# Nanobody mutations against a Desulfomicrobium helix-turn-helix protein

Target, a helix-turn-helix protein from Desulfomicrobium: MLELTKTLRTDGLVVISAAIPADRVDAVARAIVDAVEANIPADEVFPESTPGRVLAGARGLRGMTQAALAAVIGVHKSHISGMERGARPIGKGMAKKLGEALDMNWKVFLG

Starting nanobody, numbered sequentially along the chain: QVQLQESGGGLVQAGGSLRLSCAASGNFLSSTTIGWYRQAPGKEREFVAAITRSGGTGYADSVKGRFTISRDNAKNTVYLQMNSLKPEDTAVYYCASIRWTYWGQGTQVTVSS

Predicted structure:
Amino acid sequence: MLELTKTLRTDGLVVISAAIPADRVDAVARAIVDAVEANIPADEVFPESTPGRVLAGARGLRGMTQAALAAVIGVHKSHISGMERGARPIGKGMAKKLGEALDMNWKVFLG
Amino acid sequence: QVQLQESGGGLVQAGGSLRLSCAASGNFLSSTTIGWYRQAPGKEREFVAAITRSGGTGYADSVKGRFTISRDNAKNTVYLQMNSLKPEDTAVYYCASIRWTYWGQGTQVTVSS
């Protein structure tokens, strides 16, 4: 008997509440986070969702500044800002560092 | 069930120090990036610090130079050393995976002037 309720916040976010079995909490929480952070449209692969926008969104959801993220992965802040604007490409090695730092699938950063 | 537990908060005078602990329990998946966050009454949660499993660290500007995050993998514990505390640091402090899937009760830090 899964019941979901939704409450709209003044900042435009929605709070979802459900009662779930205690032994399922981690699995359900991970599924929710994965769904929210997955940005692959169902049958859309066009560039409206650039790697830079994915990076800025993922960083913002975790409350990190560009400077804080840069320090975490050991680069200058300008590397983060450049990647977010699309002025600097995100290579595989950098994507893996970002994925570790942000705890997400690094392949989302590859165009 | 609860993967991360905060402790070490308390009342301290301005200029003082505290060390917060974030202990993992159970089969924590664990080699993940851990963050400290804080929330003062009536304010939104804000990022404080993070540490990756490879040891990279980053801080909010408001605490940089005063706070140090560290990890002891043998003890499955992350620490937040807070020095030169200010009344503005008064908040409930939470640790979570940086992905933030669950908030515990947190640990209260109160800095008196």
């Amino acid at each position: 008997m899964l019941e979901l309720t939704k409450t709209l916040r003044t900042d435009g976010l929605v709070v979802i509440s459900a009662a779930i079995p205690a032994d399922r909490v981690d699995a359900v929480a991970r599924a929710i986070v994965d769904a929210v952070e997955a940005n692959i449209p169902a049958d859309e692969v066009f560039p409206e969702s650039t790697p830079g926008r994915v990076l800025a969104g993922a960083r913002g959801l975790r409350g990190m500044t560009q400077a804080a993220l840069a320090a975490v992965i050991g680069v200058h802040k300008s590397h983060i800002s450049g990647m977010e604007r699309g002025a600097r490409p995100i290579g595989k090695g950098m994507a893996k560092k970002l994925g570790e730092a942000l705890d997400m699938n690094w392949k989302v950063f590859l165009g | 069930q609860v993967q991360l537990q905060e402790s070490g908060g308390g009342l301290v005078q301005a200029g003082g120090s505290l060390r917060l602990s974030c202990a993992a329990s159970g089969n924590f998946l664990s080699s993940t990036t851990i963050g400290w966050y804080r929330q003062a009454p009536g304010k939104e949660r804000e990022f404080v610090a993070a540490i990756t499993r490879s040891g990279g660290t980053g801080y909010a500007d408001s605490v940089k130079g005063r706070f140090t995050i560290s990890r002891d993998n043998a003890k499955n514990t992350v620490y937040l050393q807070m020095n030169s505390l200010k009344p503005e640091d008064t908040a409930v402090y939470y640790c979570a995976s940086i992905r933030w899937t669950y908030w515990g009760q947190g640990t209260q830090v109160t800095v008196s002037s």

Every binding verdict comes from a prediction: structures and outcomes alike are computed, not measured.

## Trial 1: Thr33His + Thr52Lys

The binder's Thr33, in CDR1, hydrogen-bonds to the backbone of target Glu100 and Ala101 and rests against Ala101. Thr52, in CDR2, packs against both target residues.

This variant's predicted affinity is far lower than that of the starting design, which remains the running best. No reliable binding arrangement emerges. One or both larger side chains may crowd the target helix.

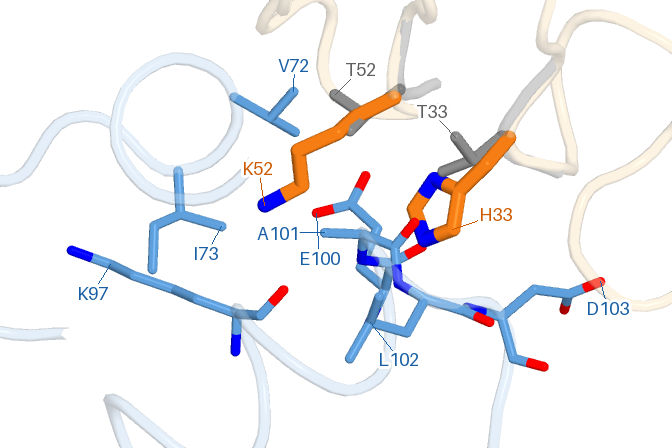
Thr33His + Thr52Lys laid onto the earlier pose near target Glu100 and Ala101, with old side chains gray, new ones orange and target residues blue. The close-ups each come from a single predicted structure, whose polar contacts are dashed; the discussion ignores those that don't recur across predictions.

## Trial 2: Arg99Asn

In CDR3, Arg99 forms salt bridges with target Asp34 and Glu37 and packs against Val33 and Asp103. It also lies near the target's positively charged Arg30 and Arg62.

Versus the running best, the Arg99Asn variant is predicted to be the stronger binder, and it is carried forward. Asn99 packs against Asp103 and hydrogen-bonds to its side chain and backbone, while binder Ile98 also gains contact with Asp103. These interactions, with relief from charge repulsion, plausibly outweigh the lost salt bridges.

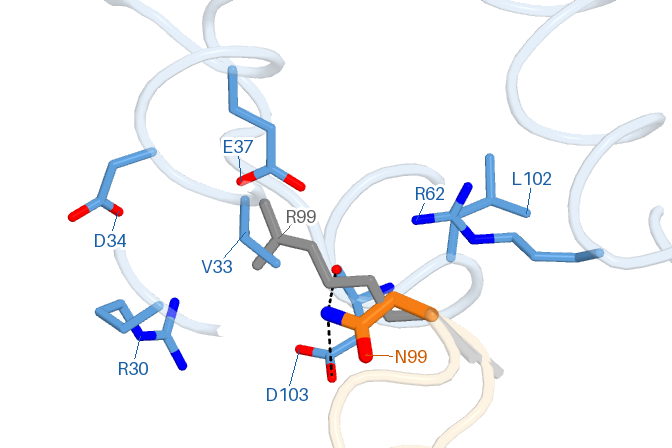
Arg99Asn with target Arg30, Asp34, Glu37, Arg62 and Asp103.

## Trial 3: Arg53Asn + Ser54Asn

Both CDR2 residues face target Glu100. Arg53 only grazes it, whereas Ser54 hydrogen-bonds to it through both backbone and side chain.

Once these mutations are made, the predicted interaction is severely undermined, and neither is kept. The binder's placement becomes uncertain. Losing a hydroxyl and a positive charge beside the carboxylate could explain this, though their effects cannot be separated.

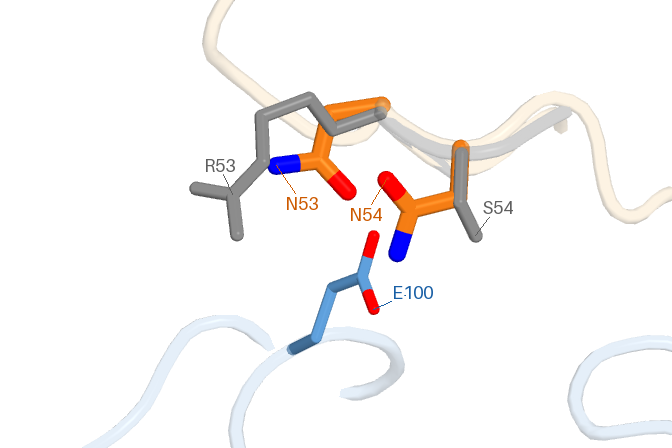
Arg53Asn + Ser54Asn laid onto the earlier pose beside target Glu100.

## Trial 4: Phe28Ile + Ser31Arg

These mutations replace an aromatic ring with a branched hydrocarbon and add a positive charge to CDR1. Neither Phe28 nor Ser31 touches the target consistently.

The variant is predicted to bind more strongly than the running best and takes its place. Ile28 and Arg31 also lack steady contacts, so the interface does not explain the gain. An effect on loop shape or overall charge is possible.

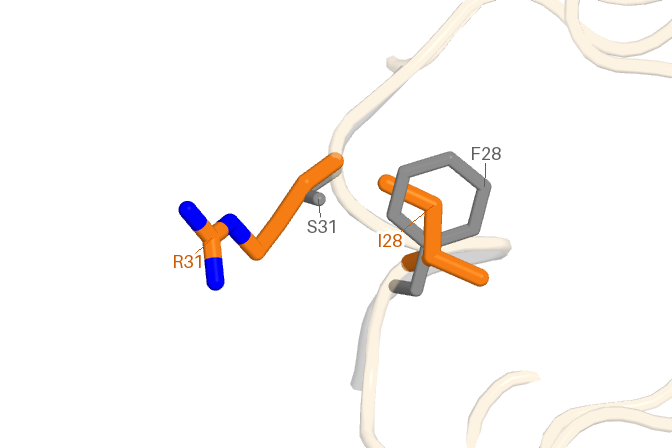
Phe28Ile + Ser31Arg, with no target residue close enough to draw.

## Trial 5: Thr32His + Trp100Gly

In the running best, CDR1's Thr32 just brushes Asp103, which sits in a target loop. The binder's Trp100, in CDR3, has no lasting target contact.

With both mutations, the modelled complex seems more tightly bound, and the pair is retained. His32 packs against Asp103 and hydrogen-bonds to it, while Gly100 stays clear. Binder Thr33 loses its bond to the Ala101 backbone, and Ile98 loses contact with target Met64. Histidine's reach toward the carboxylate is an attractive explanation, but removing the tryptophan may also matter.

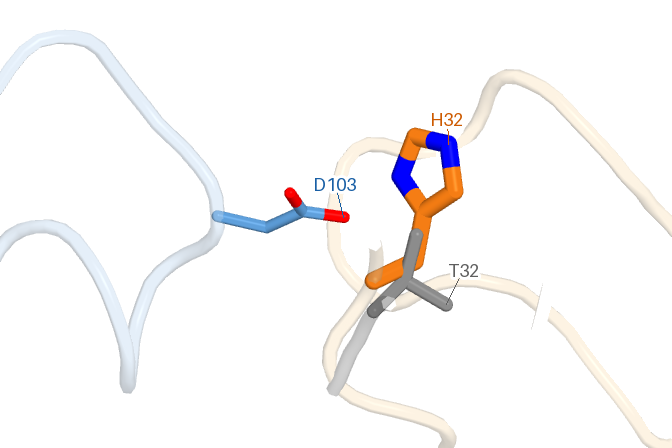
Thr32His beside target Asp103.

## Trial 6: Thr52Lys + Arg53Asp

Binder Thr52 lies against target Glu100 and Ala101, and its neighbor Arg53 touches Glu100 lightly.

Predicted affinity for this variant is far lower than for the running best, which stands. No dependable pose is found. Asp53 would bring a negative charge toward Glu100, and Lys52 may be too long for its site. Lysine also appears in trial 1, but neither trial isolates it.

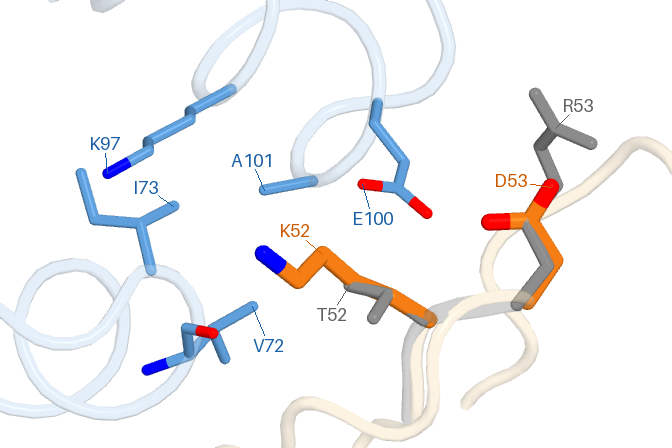
Thr52Lys + Arg53Asp laid onto the earlier pose near target Val72, Glu100 and Ala101.

## Trial 7: Gly56Pro + Gly58Ser

These CDR2 glycines skim a target helix, Gly56 at Val72 and Gly58 at Ala68, Ala71 and Val72. Between them, binder Thr57 makes a backbone-to-backbone hydrogen bond with Val72.

Against the running best, this variant is expected to be much the weaker binder and is set aside. Pro56 packs against Val72 and Ser58 against Ala68, but the Thr57 bond disappears. So does the packing of binder Thr33 on Ala101 and Ile98 on Asp103. The added side chains probably hinder the close backbone approach that glycine allows.

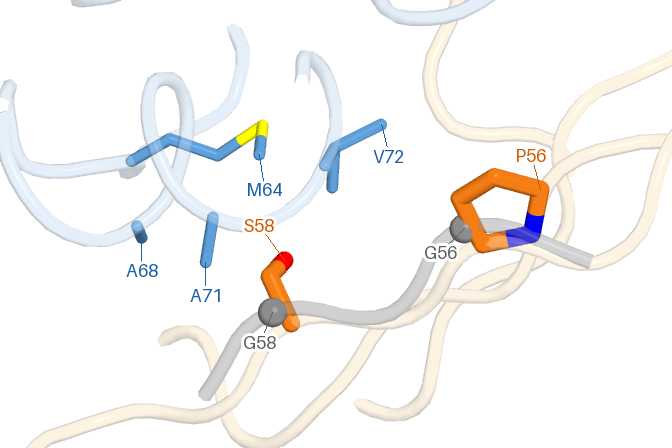
Gly56Pro + Gly58Ser with target Ala68, Ala71 and Val72.

## Trial 8: Ile98Tyr + Asn99Asp

In CDR3, Ile98 nestles against target Arg62, Leu102 and Asp103, and Asn99 also lies against Asp103.

After these mutations, the computed interaction is greatly weakened, so both are discarded. The binder has no convincing pose. Tyrosine may overfill the space at position 98, and Asp99 would set one carboxylate beside another.

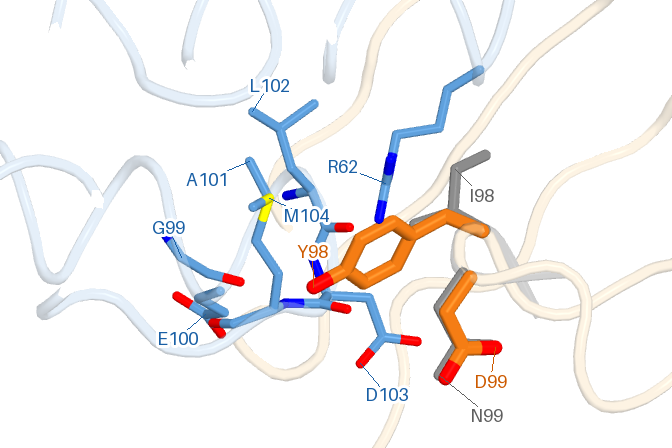
Ile98Tyr + Asn99Asp laid onto the earlier pose near target Arg62, Leu102 and Asp103.

## Trial 9: Tyr59Phe

This mutation removes the hydroxyl from CDR2's Tyr59, which makes only glancing contact with target Ala68.

The binder is predicted to bind about as strongly as the running best, and tyrosine stays. Phe59 brushes Ala68 in the same way, suggesting that the hydroxyl contributes little.

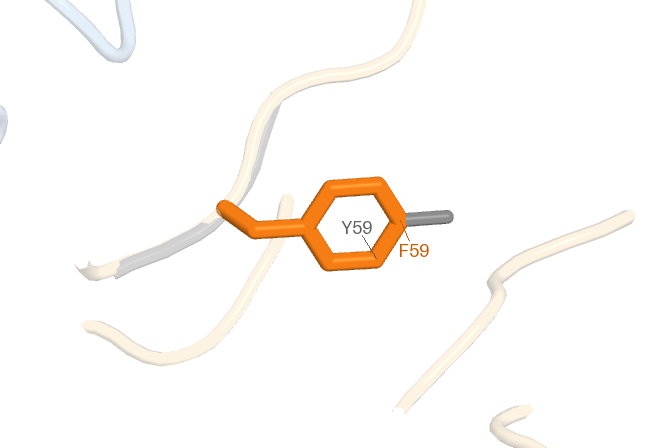
Tyr59Phe, with no target residue near enough to draw.

## Trial 10: Tyr59His

The same tyrosine, at the fringe of the interface by target Ala68, becomes a smaller, polar ring.

With Tyr59His, the modelled complex seems just as tightly bound, leaving the running best unchanged. His59 keeps the faint Ala68 contact. The position apparently accepts aromatic rings of differing size and polarity.

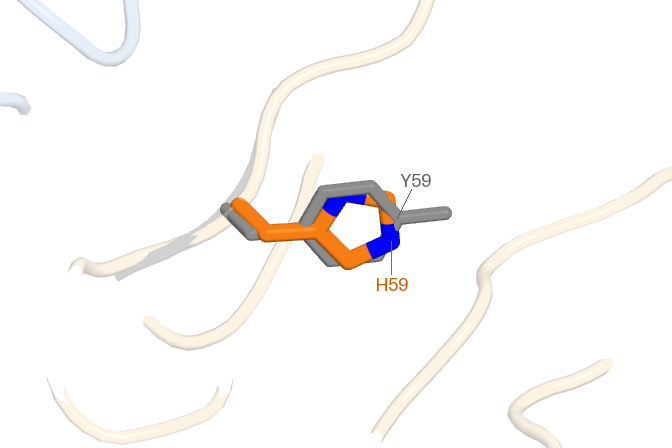
Tyr59His, with no target residue within drawing range.

## Trial 11: His32Asn + Thr52Gly

Binder His32 packs against target Asp103 and hydrogen-bonds to it, while Thr52 leans on Glu100 and Ala101.

The variant's predicted affinity falls far below that of the running best, and it is dropped. Asn32 scarcely reaches Asp103, and Gly52 only grazes Val72. The binder also loses the Ser54 backbone bond to Glu100, the Thr57 bond to Val72 and Thr33's packing on Ala101. New bonds from Thr33 to Ala101 and Asp103, and packing of framework Phe47 on Ala68, do not appear to compensate. Shrinking both side chains may let the binder shift out of register.

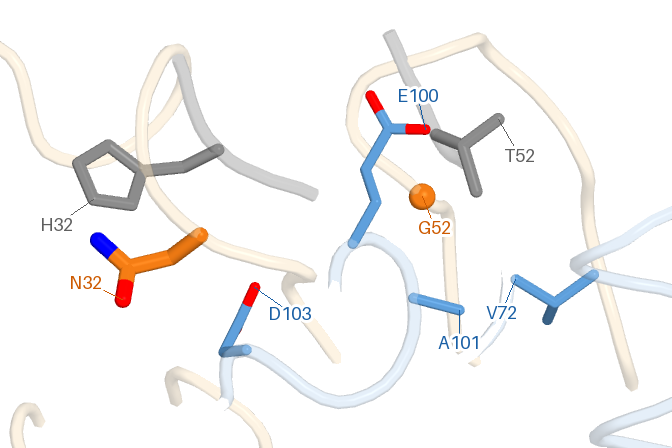
His32Asn + Thr52Gly with target Val72, Glu100, Ala101 and Asp103.

## Trial 12: Thr52Ser + Ile98Leu

Thr52, against target Glu100 and Ala101, gives up a methyl group. Ile98, against target Arg62, Leu102 and Asp103, changes its branching.

Relative to the running best, this variant is predicted to be the stronger binder and replaces it. Ser52 touches Val72 and Glu100 only lightly. Leu98 packs against Arg62, its backbone hydrogen-bonds to Arg62 and Asp103, and binder Asn99 gains a backbone bond to Asp103. CDR3 may be seated more snugly, although either mutation could be responsible.

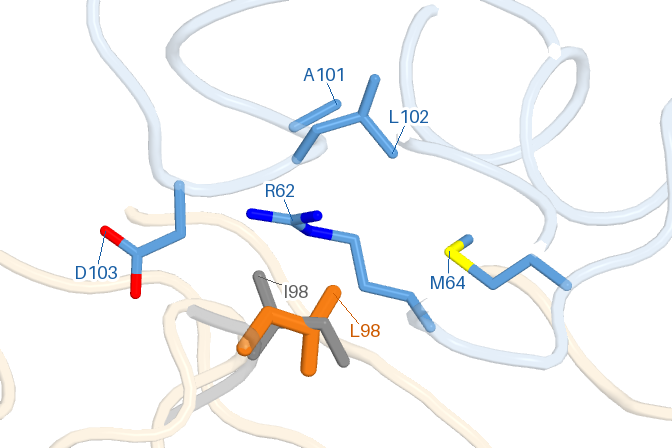
Ile98Leu with target Arg62, Leu102 and Asp103, the old binder laid onto the new pose.

## Trial 13: Gly100His

The binder's Gly100, in CDR3, makes no consistent contact with the target.

Once Gly100His is made, the predicted interaction is essentially preserved, and the running best keeps its glycine. His100 brushes target Leu61 and Arg62, probably too lightly to matter.

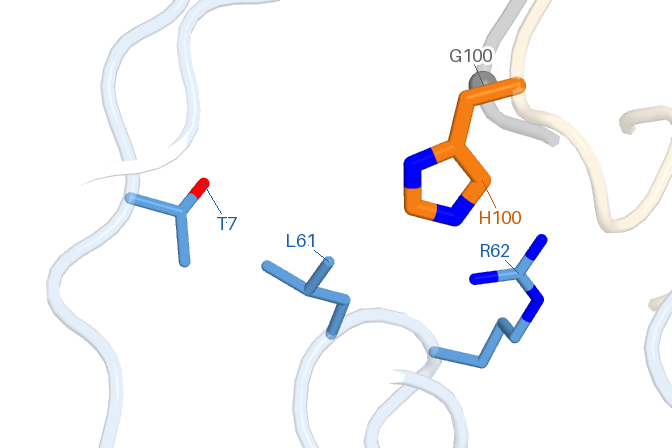
Gly100His near target Thr7, Leu61 and Arg62.

## Trial 14: His32Tyr

A larger ring replaces binder His32, which both contacts and hydrogen-bonds to target Asp103.

This binder is predicted to bind more weakly than the running best, so histidine is retained. Tyr32 still packs against Asp103 but makes no hydrogen bond to it. Binder Ser54 loses its backbone bond to Glu100, while Thr33 gains bonds to Ala101 and Asp103. This single mutation suggests that packing alone is insufficient, and that histidine places a donor better for the carboxylate.

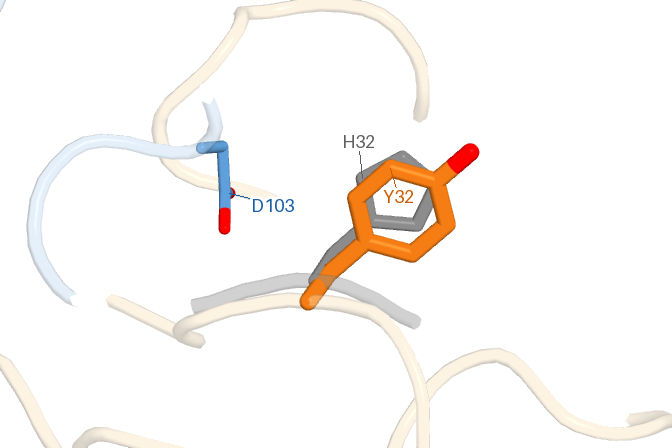
His32Tyr beside target Asp103.

## Trial 15: Arg31Ile + Arg53Pro

In the running best, CDR1's Arg31 grazes target Asp103, and CDR2's Arg53 packs against Glu100 and forms a salt bridge with it.

With these mutations, the modelled complex seems far more loosely bound, and they are not adopted. Ile31 packs against target Ala29 and Arg30, and binder Thr33 regains its Ala101 bond. Pro53 still contacts Glu100, but the salt bridge is gone. Removing two positive charges near acidic residues is a likely cost, and proline may also strain CDR2.

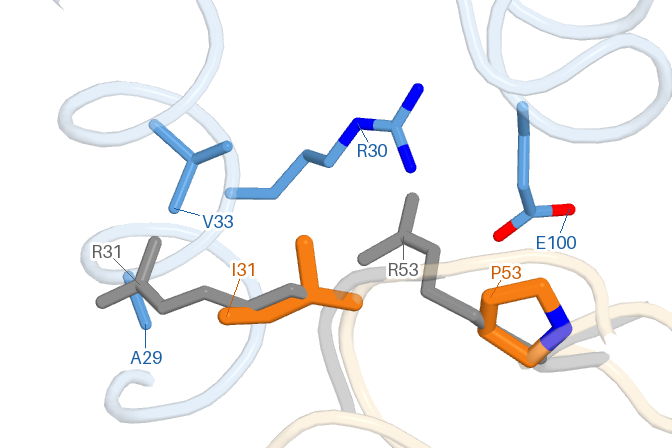
Arg31Ile + Arg53Pro with target Ala29, Arg30 and Glu100, the old binder laid onto the new pose.

## Trial 16: Leu98Ile + Asn99Ser

The backbone of binder Leu98 bonds to target Arg62 and Asp103, and that of Asn99 to Asp103. Leu98 also packs against Arg62, and Asn99 against Asp103.

Predicted affinity for this variant is similar to that of the running best, which stays in place. Those backbone bonds vanish, but Ile98 packs against Arg62, Leu102 and Asp103, Ser99 contacts Asp103, and binder Thr33 recovers its Ala101 bond. These CDR3 hydrogen bonds therefore appear replaceable by other contacts.

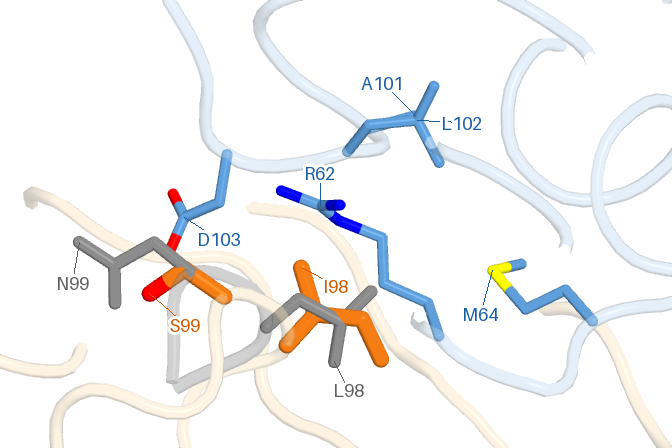
Leu98Ile + Asn99Ser with target Arg62, Leu102 and Asp103.

## Trial 17: Gly56Leu + Asn99Gln

Binder Gly56 lightly touches target Val72, while Asn99 packs against Asp103 and bonds to it through its own backbone.

Compared with the running best, this variant is expected to be a far weaker binder and is not kept. No trustworthy pose results. Leucine may obstruct CDR2's approach, as proline may in trial 7, or glutamine may fit poorly beside Asp103.

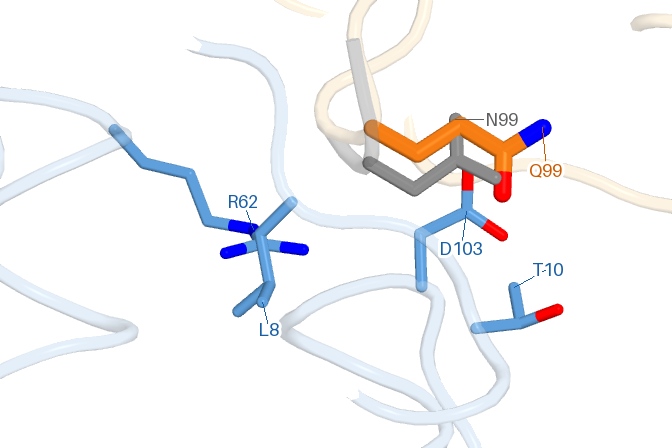
Asn99Gln with target Leu8, Thr10, Arg62 and Asp103.

## Trial 18: Tyr59Leu + Gly100Val

Both binder positions are peripheral: Tyr59 skims target Ala68, and Gly100 has no steady partner.

With these mutations in place, the predicted interaction is sharply undermined, and the running best stands. Leu59 still skims Ala68, Val100 stays out of steady contact, and binder Thr33 gains a bond to Ala101. The contacts do not explain the loss. Losing the ring at 59 or adding a branched side chain at 100 might disturb the binder's own loops.

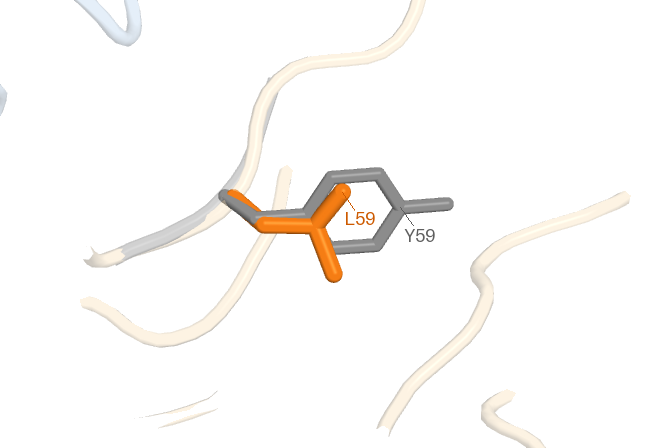
Tyr59Leu, with no target residue close enough to show.

## Trial 19: His32Lys + Leu98Tyr

Binder His32 and Leu98 both hydrogen-bond to target Asp103, and Leu98 also bonds to and packs against Arg62.

This binder is predicted to bind much more weakly than the running best and is set aside. Its position on the target is unresolved. Lysine's charge suits an aspartate, but its shape may not. Tyr98, also present in trial 8, may again be too bulky.

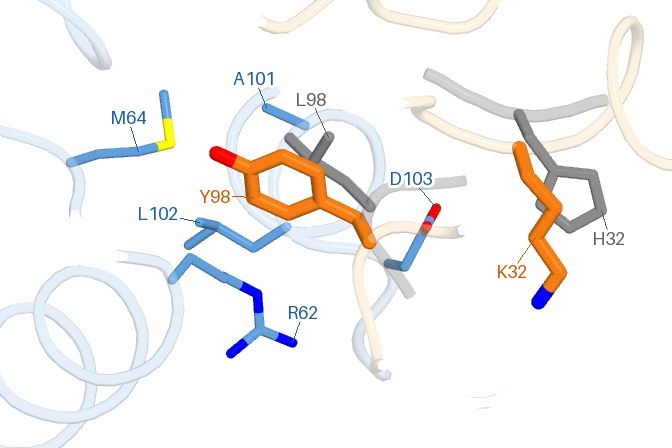
His32Lys + Leu98Tyr with target Arg62, Leu102 and Asp103.

## The final design

The best design overall comes from trial 12 and carries Phe28Ile + Ser31Arg + Thr32His + Thr52Ser + Ile98Leu + Arg99Asn + Trp100Gly. It is predicted to bind far more strongly than the starting nanobody, with a confidently modelled interface.

Final sequence: QVQLQESGGGLVQAGGSLRLSCAASGNILSRHTIGWYRQAPGKEREFVAAISRSGGTGYADSVKGRFTISRDNAKNTVYLQMNSLKPEDTAVYYCASLNGTYWGQGTQVTVSS

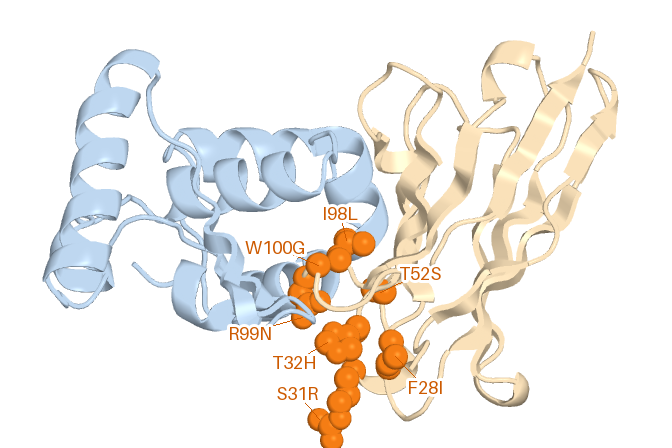
The final complex, with the target pale blue, the binder pale orange and side chains that differ from the start as orange spheres.

## What this target wants from a binder

The predictions favor well-placed polar partners for two acidic target residues. Asp103 is held by the binder's His32, Asn99 and Leu98 backbone. Histidine is preferred to tyrosine at 32, and a short, neutral polar residue suits 99. Glu100 is held by a salt bridge from Arg53 and hydrogen bonds from Ser54 and Thr33.

Around these, the models favor a close fit: threonine at binder position 33 against target Ala101, serine or threonine at 52, and leucine or isoleucine at 98 against Arg62. Glycines at 56 and 58 appear to let Thr57 pair with the backbone of target Val72. Framework Tyr37 binds target Arg62 and Phe47 covers Gly63 and Met64, although neither is varied. Binder position 59 tolerates phenylalanine or histidine, and 100 tolerates histidine.

The predictions argue against bulk at binder positions 33, 52, 56 and 98, acidic residues facing Glu100 or Asp103, and removal of Arg53. These warnings rest on paired mutations, so each is less certain than the single-mutation evidence for His32 over tyrosine and Asn99 over arginine.